A nanobody against EthD, change by change

The surface this nanobody covers on EthD, the ethyl tert-butyl ether degradation protein of Mycobacteriales, is mostly helical, with hydrophobic side chains lying among charged ones. All structures and shifts in binding described here come from computation, not experiment.

The target sequence: MSVHLIFCVKRLETISQEKFLDYWHNVHGPLVRERAEVLGILRYEQAHPVPGNPAGPIAQLRGAPDPFDGVASLWFESLEQFQAGGSTPEGRRAAGELLEDEKRFIDLEKSPLWLADDRVVV

The starting nanobody: QVQLVESGGGSVQAGGSLRLSCAASGKTPRAYVFGWFRQAPGKEREGVAALQPLLDIPYYADSVKGRFTVSLDNAKNTVYLQMNSLKPEDTALYYCAADVPAALRPLRPESYKYWGQGTQVTVSA

Co-folded model of the target and the binder:
């Protein structure tokens, strides 16, 4: 079964949301695409906030904390493929390059990242 | 396809200043990294300064930090290199370069796809 890497992203405080979303999609996104095969990434999606925050009232009713600036989702064929991609010299270099780019626009200390097993309910 | 045209080179005495311009035309995505490079006689082309314009992130070689400033005028699609406190060692042919959005090493010439023809800077002692 595929595994799902979830990355909830908080931007650096010095970067506007507009500039963050633009860089993330148009600069960082292509970097991920170019490295997808080496890293074993089957699918990569960026969840961008809908303009105007139309879910804001729903979140307020729940007393929810501030949302992240975006969510990256990456899928791998298996846990083994996820681990294997990061273990080769080429994979380590690719992962390192992505991490270096992330440091330019992401507040990594506030951006949780974990592997998930998707469970379909609807 | 990007076309790059440098201007502003010339001769100046040590301690002087020059401002180089690089006008970009053609299809220039907003995510392009712009770079300034130089090549002195008998030396390899070396990175001087670069700018990632979406995040306004400048990069400088150690040899020019504090003396050179890179900037962009988005309205004119023109990148500038302000060179202050010039030294004879800064004498070189200066090139503007532009890359696709994914340049991770902005001061490395192999990162860049598009190049201008160069403009000469000569600094006399």
């Amino acid at each position: 079964m595929s595994v799902h890497l979830i990355f909830c992203v908080k931007r650096l405080e010095t970067i506007s949301q507009e500039k963050f979303l633009d860089y993330w999609h148009n600069v960082h996104g292509p970097l991920v695409r170019e490295r997808a095969e080496v890293l074993g990434i089957l699918r990569y999606e960026q969840a961008h906030p809908v303009p105007g925050n139309p879910a804001g009232p729903i979140a307020q009713l729940r007393g929810a904390p501030d949302p992240f600036d975006g969510v990256a989702s990456l899928w791998f064929e298996s846990l083994e493929q996820f681990q294997a991609g990061g273990s080769t010299p080429e994979g380590r270099r690719a992962a390192g390059e992505l991490l270096e780019d992330e440091k330019r626009f992401i507040d990594l200390e506030k951006s949780p990242l974990w592997l998930a097993d998707d469970r379909v309910v609807v | 396809q990007v076309q790059l045209v440098e201007s502003g080179g010339g001769s100046v005495q040590a301690g002087g200043s020059l401002r180089l311009s690089c006008a970009a035309s053609g299809k220039t995505p907003r995510a392009y990294v712009f770079g300034w490079f130089r090549q002195a006689p008998g030396k390899e082309r070396e990175g001087v300064a670069a700018l990632q314009p979406l995040l306004d992130i400048p990069y400088y070689a150690d040899s020019v930090k504090g003396r050179f400033t890179v900037s962009l005028d988005n309205a004119k699609n023109t990148v500038y290199l302000q060179m202050n406190s010039l030294k004879p060692e800064d004498t070189a042919l200066y090139y503007c370069a532009a890359d696709v959005p994914a340049a991770l090493r902005p001061l490395r010439p192999e990162s860049y796809k598009y190049w201008g023809q160069g403009t000469q800077v000569t600094v006399s002692a």

Residues are numbered sequentially along each chain, not by an antibody scheme. In the binder's CDR1, R30 forms a salt bridge with target D22, and A31 rests on target N26. In CDR2, Q52, L54 and L55 gather around target Y23. In CDR3, L104 lies against target L31 and E97. Position 104 matters on both chains: the target has an arginine there. Each variant is made from, and compared with, the best design so far, called the incumbent.

The first variant combines L55A and P101V. Binder L55 sits against target I15, K19 and Y23, while P101 has no lasting contact. Computed binding goes down sharply, and the model cannot place the nanobody with confidence. Alanine probably leaves much of the leucine's space empty, though losing a proline could also disturb CDR3.

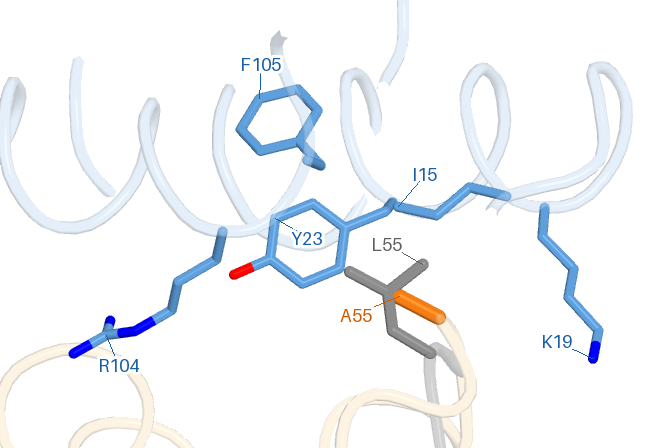
L55A near target I15, K19 and Y23, with the old side chain in gray, the new one in orange and target residues in blue. Dashes in these pictures mark polar contacts in a single prediction; only those that persist from model to model count as bonds in the text.

Next come A103D and L104E in CDR3. The alanine only grazes target R104; the leucine contacts target L31 and E97, and its backbone hydrogen-bonds to target R104. The predicted effect is negative, with no reliable pose. Adding two acids near target E97 and D101 may cause repulsion, besides removing a hydrophobic side chain.

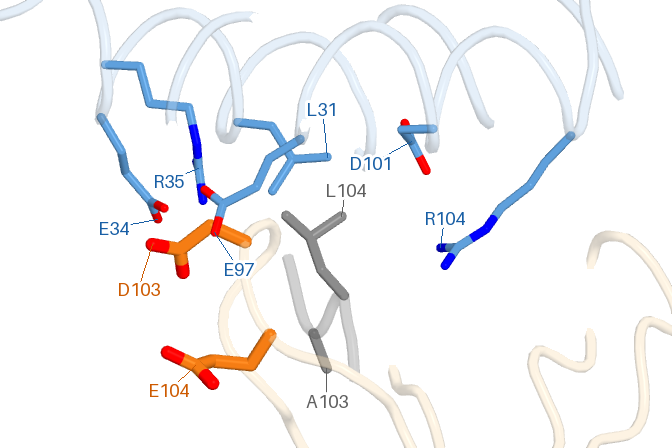
L104E and A103D laid onto the earlier design's pose, near target L31, E97, D101 and R104.

P29V replaces a CDR1 proline that has no steady hold on the target. By the model, this variant is more likely to bind, and it becomes the incumbent. The valine makes no steady contact either, so contacts do not explain the gain.

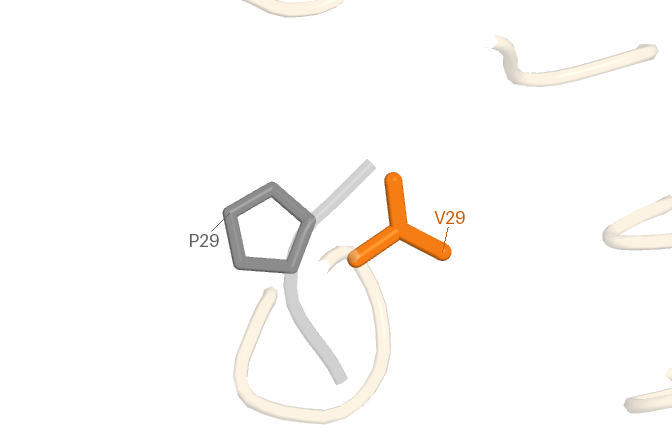
P29V, with no target residue close enough to draw.

P101R and L104R put two arginines into CDR3. In the incumbent, P101 leans on target E34, and L104 keeps its original contacts. The predicted effect is strongly negative, and no convincing pose emerges. Nearby acids might seem to invite arginine, but target R35 and R104 are also close, and a charged group is a poor partner for target L31. Either change could be responsible.

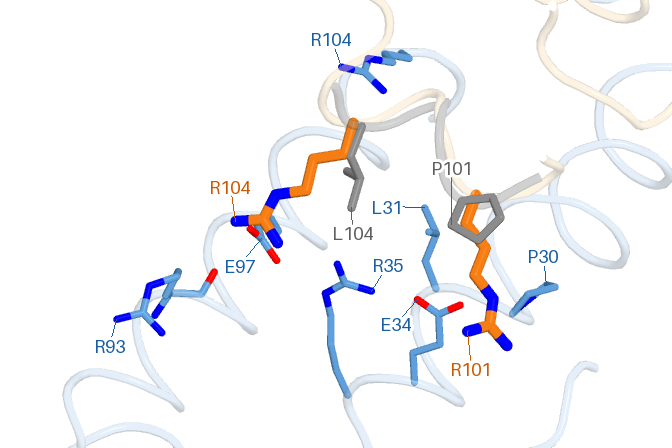
L104R and P101R laid onto the earlier design's pose, near target L31, E34, R35, E97 and R104.

L54I alters a CDR2 leucine that touches target D22 and Y23. Computed binding goes up, and the change is carried forward alongside V29. Isoleucine keeps those neighbors and also reaches target K19. It is the same size as leucine but branches closer to the backbone, a shape that may fit this stretch of helix better.

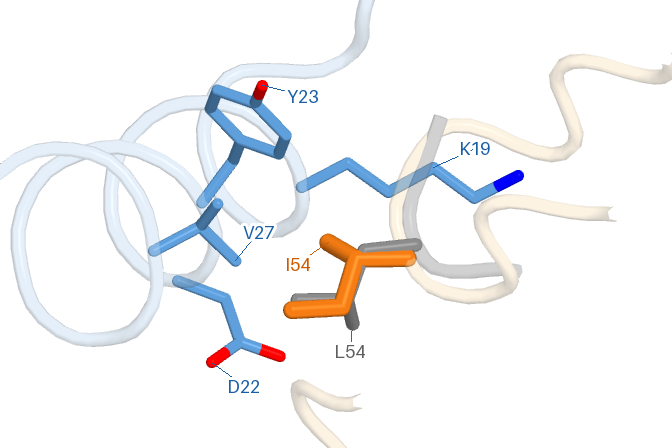
L54I beside target K19, D22, Y23 and V27.

Another variant pairs A31S with L55E. Binder A31 brushes target N26 and V27, and L55 lies on target I15 and Y23. The pair makes the nanobody far less likely to bind in the model, which settles on no trustworthy pose. Burying a carboxylate against isoleucine and tyrosine would be costly, although the serine's share is unknown.

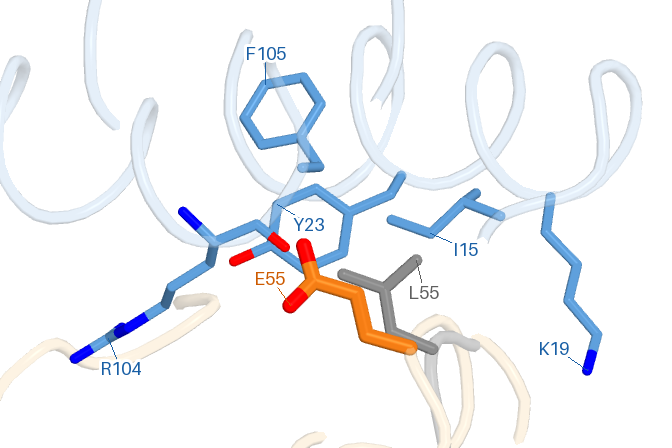
L55E laid onto the earlier design's pose, near target I15, K19 and Y23.

A31F and A103W swap two alanines for aromatics. A31 lightly touches target N26 and V27, while the backbone of A103 hydrogen-bonds to target R104. Computed binding falls steeply, and the nanobody's placement becomes uncertain. One or both rings may be too large for the available space.

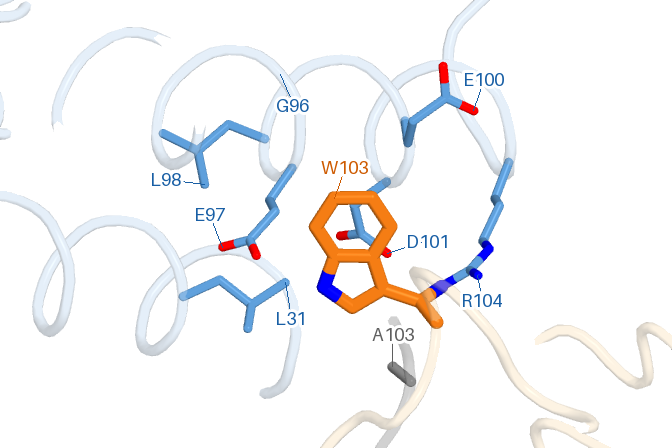
A103W near target L31, E97, E100, D101 and R104.

L55I is tried alone, replacing the leucine that rests on target I15 and Y23. The predicted effect is negative. Yet the isoleucine touches target I15, K19, Y23 and R104, and binder I57 and Y59 also gain contact with that arginine, Y59 through a hydrogen bond. Meanwhile, binder A103 loses its backbone hydrogen bond to it. The rearrangement may cost more than it returns: a broader set of contacts need not mean a better fit.

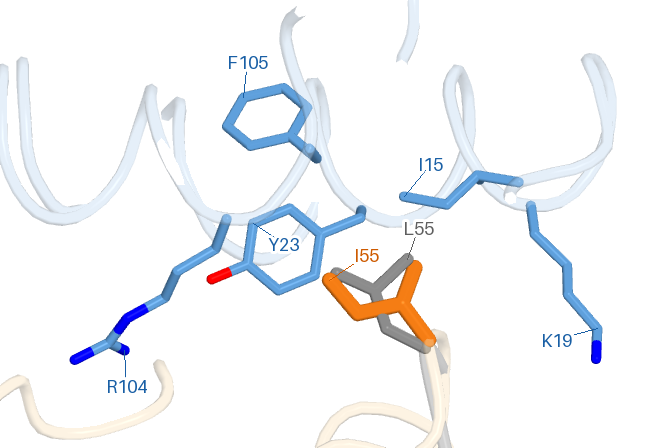
L55I among target I15, K19, Y23, R104 and F105.

With A103G and L104F, the changes fall on the residues whose backbones hydrogen-bond to target R104, the leucine also covering target L31 and E97. The model finds this variant less likely to bind. The pose shifts: the glycine just skims target E97, and the phenylalanine lies on target R104, away from L31. Binder P101 gains target V27, but I54 loses target K19, and R105 loses its salt bridge to target E100 as it moves away from the like charge of target R104. A looser backbone, a bulkier side chain or both may unseat the loop.

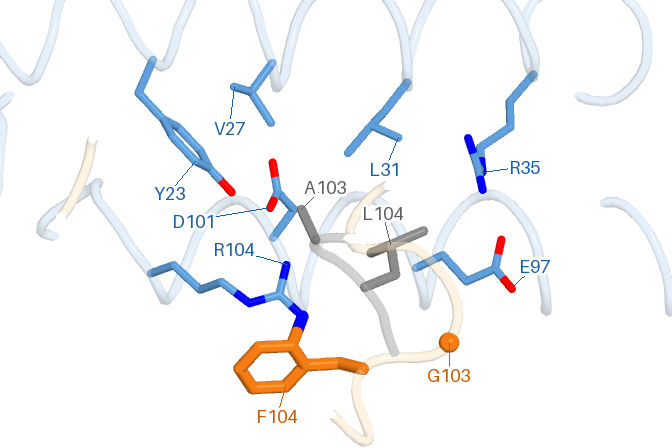
L104F and A103G near target V27, L31, E97 and R104.

I57L and A103I come together. I57, in CDR2, has no persistent target contact, and A103 offers its backbone hydrogen bond to target R104. The predicted effect is positive, so both join V29 and I54 in the incumbent. Both new side chains press against target R104, and I103 keeps the hydrogen bond. Binder L104 gives up its own bond to that arginine, and binder R105 no longer sits close to it. Covering the arginine's hydrocarbon stem and easing charge repulsion could both help, but neither change can be credited alone.

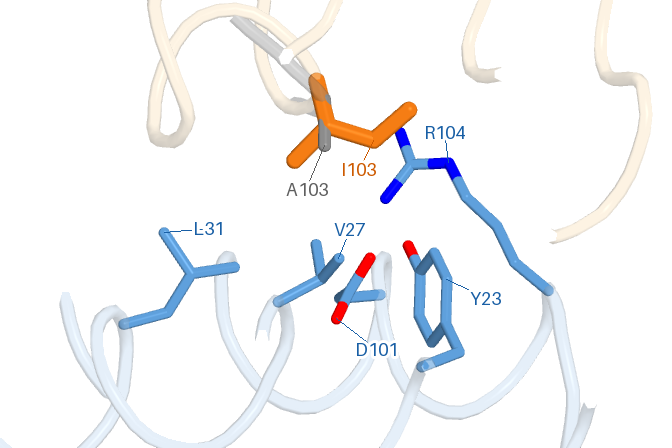
A103I near target Y23, V27, L31, D101 and R104.

D99S changes a CDR3 aspartate with no regular target partner. Computed binding drops a long way. The serine also stays clear of the target, but the interface moves. Binder A102 gains target V27 and L31, while binder R30, A31 and I54 lose their packing against target D22, N26 and K19, respectively. The aspartate may help hold CDR3 in shape from within the nanobody.

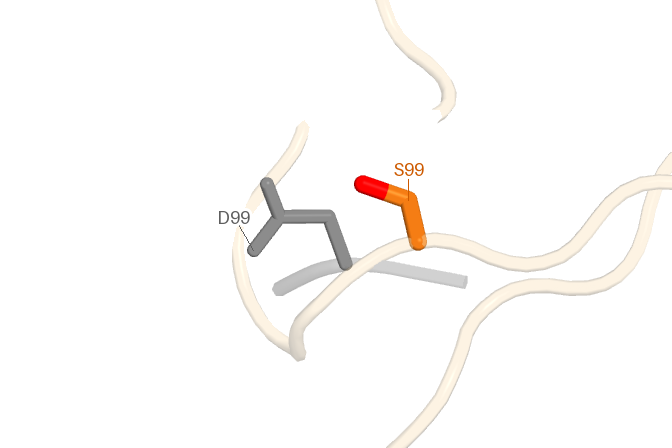
D99S, with no target residue near enough to be shown.

Y32L is combined with L55I. Binder Y32 makes no stable target contact, and L55 now touches target I15, K19 and Y23. This variant is less likely to bind, by the model. L32 stays off the target, and I55 keeps I15 and Y23 but misses K19. Since L55I also lowers predicted binding alone, leucine's shape seems preferred here; the effect of Y32L remains unresolved.

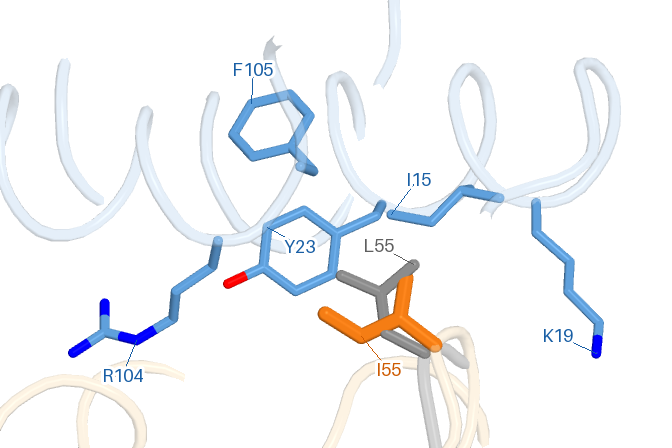
L55I near target I15, K19, Y23 and F105.

L104Y replaces only the binder leucine lying against target L31 and E97. The predicted effect is large and negative. Tyrosine retains E97 but loses L31, and binder R30, A31 and V100 lose their packing on target D22, N26 and V27, respectively. This isolates position 104, and suggests that leucine's fit against target L31 helps seat the rest of the interface.

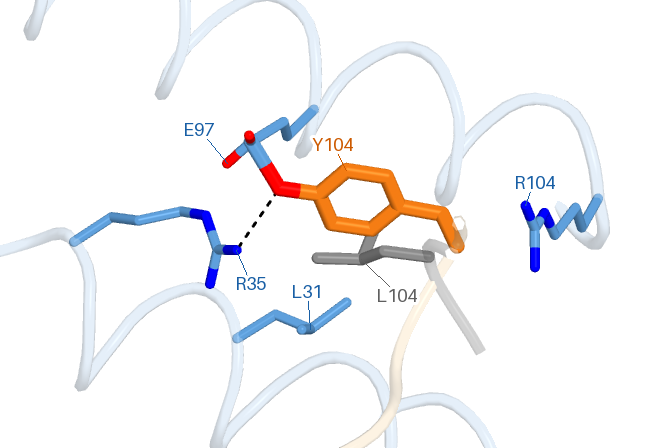
L104Y beside target L31, R35, E97 and R104.

I54R and L104R change CDR2 and CDR3 at once. I54 contacts target K19, D22 and Y23, and L104 contacts target L31 and E97. Computed binding goes down heavily, leaving no dependable pose. Each site has an acid that could pair with arginine, but losing hydrophobic packing and approaching basic residues such as target K19 probably outweigh that opportunity.

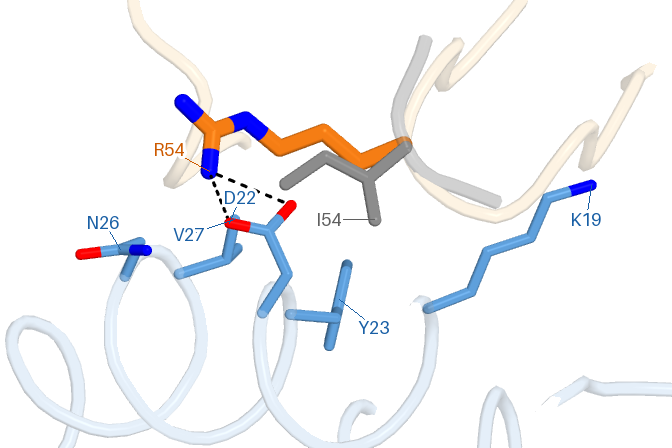
I54R near target K19, D22, Y23 and N26.

K113R exchanges one basic residue for another at a CDR3 position with no sustained target contact. Computed binding stays about level, and the incumbent is kept. The arginine finds no steady partner either, as might be expected for a conservative change outside the interface.

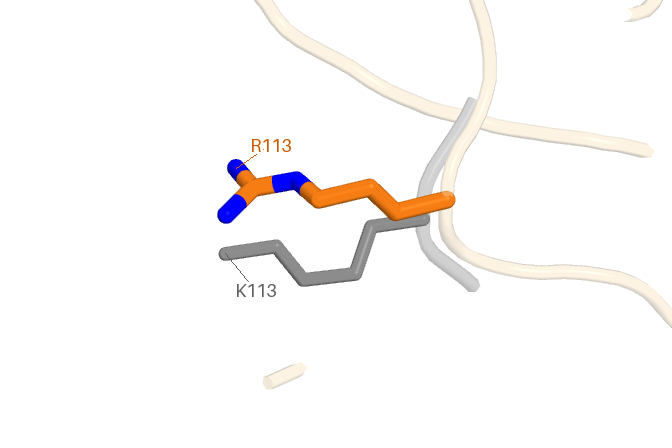
K113R, with no target residue within drawing range.

The best design overall carries P29V, L54I, I57L and A103I. By the model, it is far more likely to bind than the starting nanobody, and its interface is predicted with confidence.

Its sequence: QVQLVESGGGSVQAGGSLRLSCAASGKTVRAYVFGWFRQAPGKEREGVAALQPILDLPYYADSVKGRFTVSLDNAKNTVYLQMNSLKPEDTALYYCAADVPAILRPLRPESYKYWGQGTQVTVSA

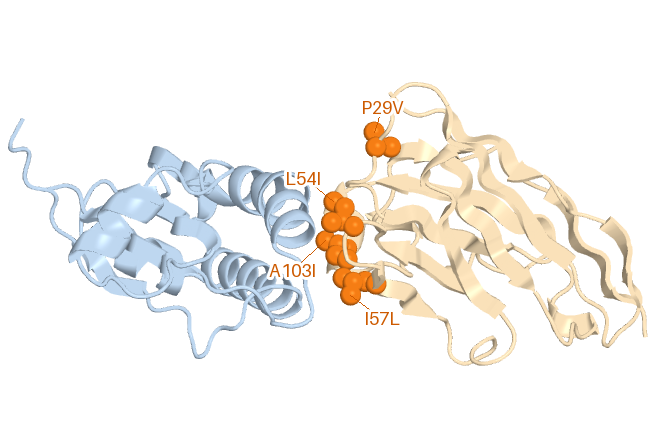
The whole final complex, with the target in pale blue, the binder in pale orange and side chains that differ from the start as orange spheres.

The predictions favor a binder that lays medium-sized aliphatic side chains across this surface. Around target Y23, that means isoleucine at binder position 54, reaching target K19 and D22, and leucine at 55, reaching target I15 and K19. Target L31 and E97 are best met by leucine at 104. Target R104 suits L57 and I103, tested only as a pair, with a backbone hydrogen bond from 103. In the final model, binder A31, Q52 and V100 add packing on target N26, Y23 and V27, respectively, while salt bridges join binder R30 to target D22 and binder R105 to target E100.

Away from direct contact, the predictions favor valine at 29 and keeping aspartate at 99. They argue against isoleucine at 55 and tyrosine at 104. On the less direct evidence of paired changes, they also discourage shrinking 55, placing aromatics at 31 or 103, and putting charges at 54, 55, 103 or 104, even where an opposite charge lies nearby on the target.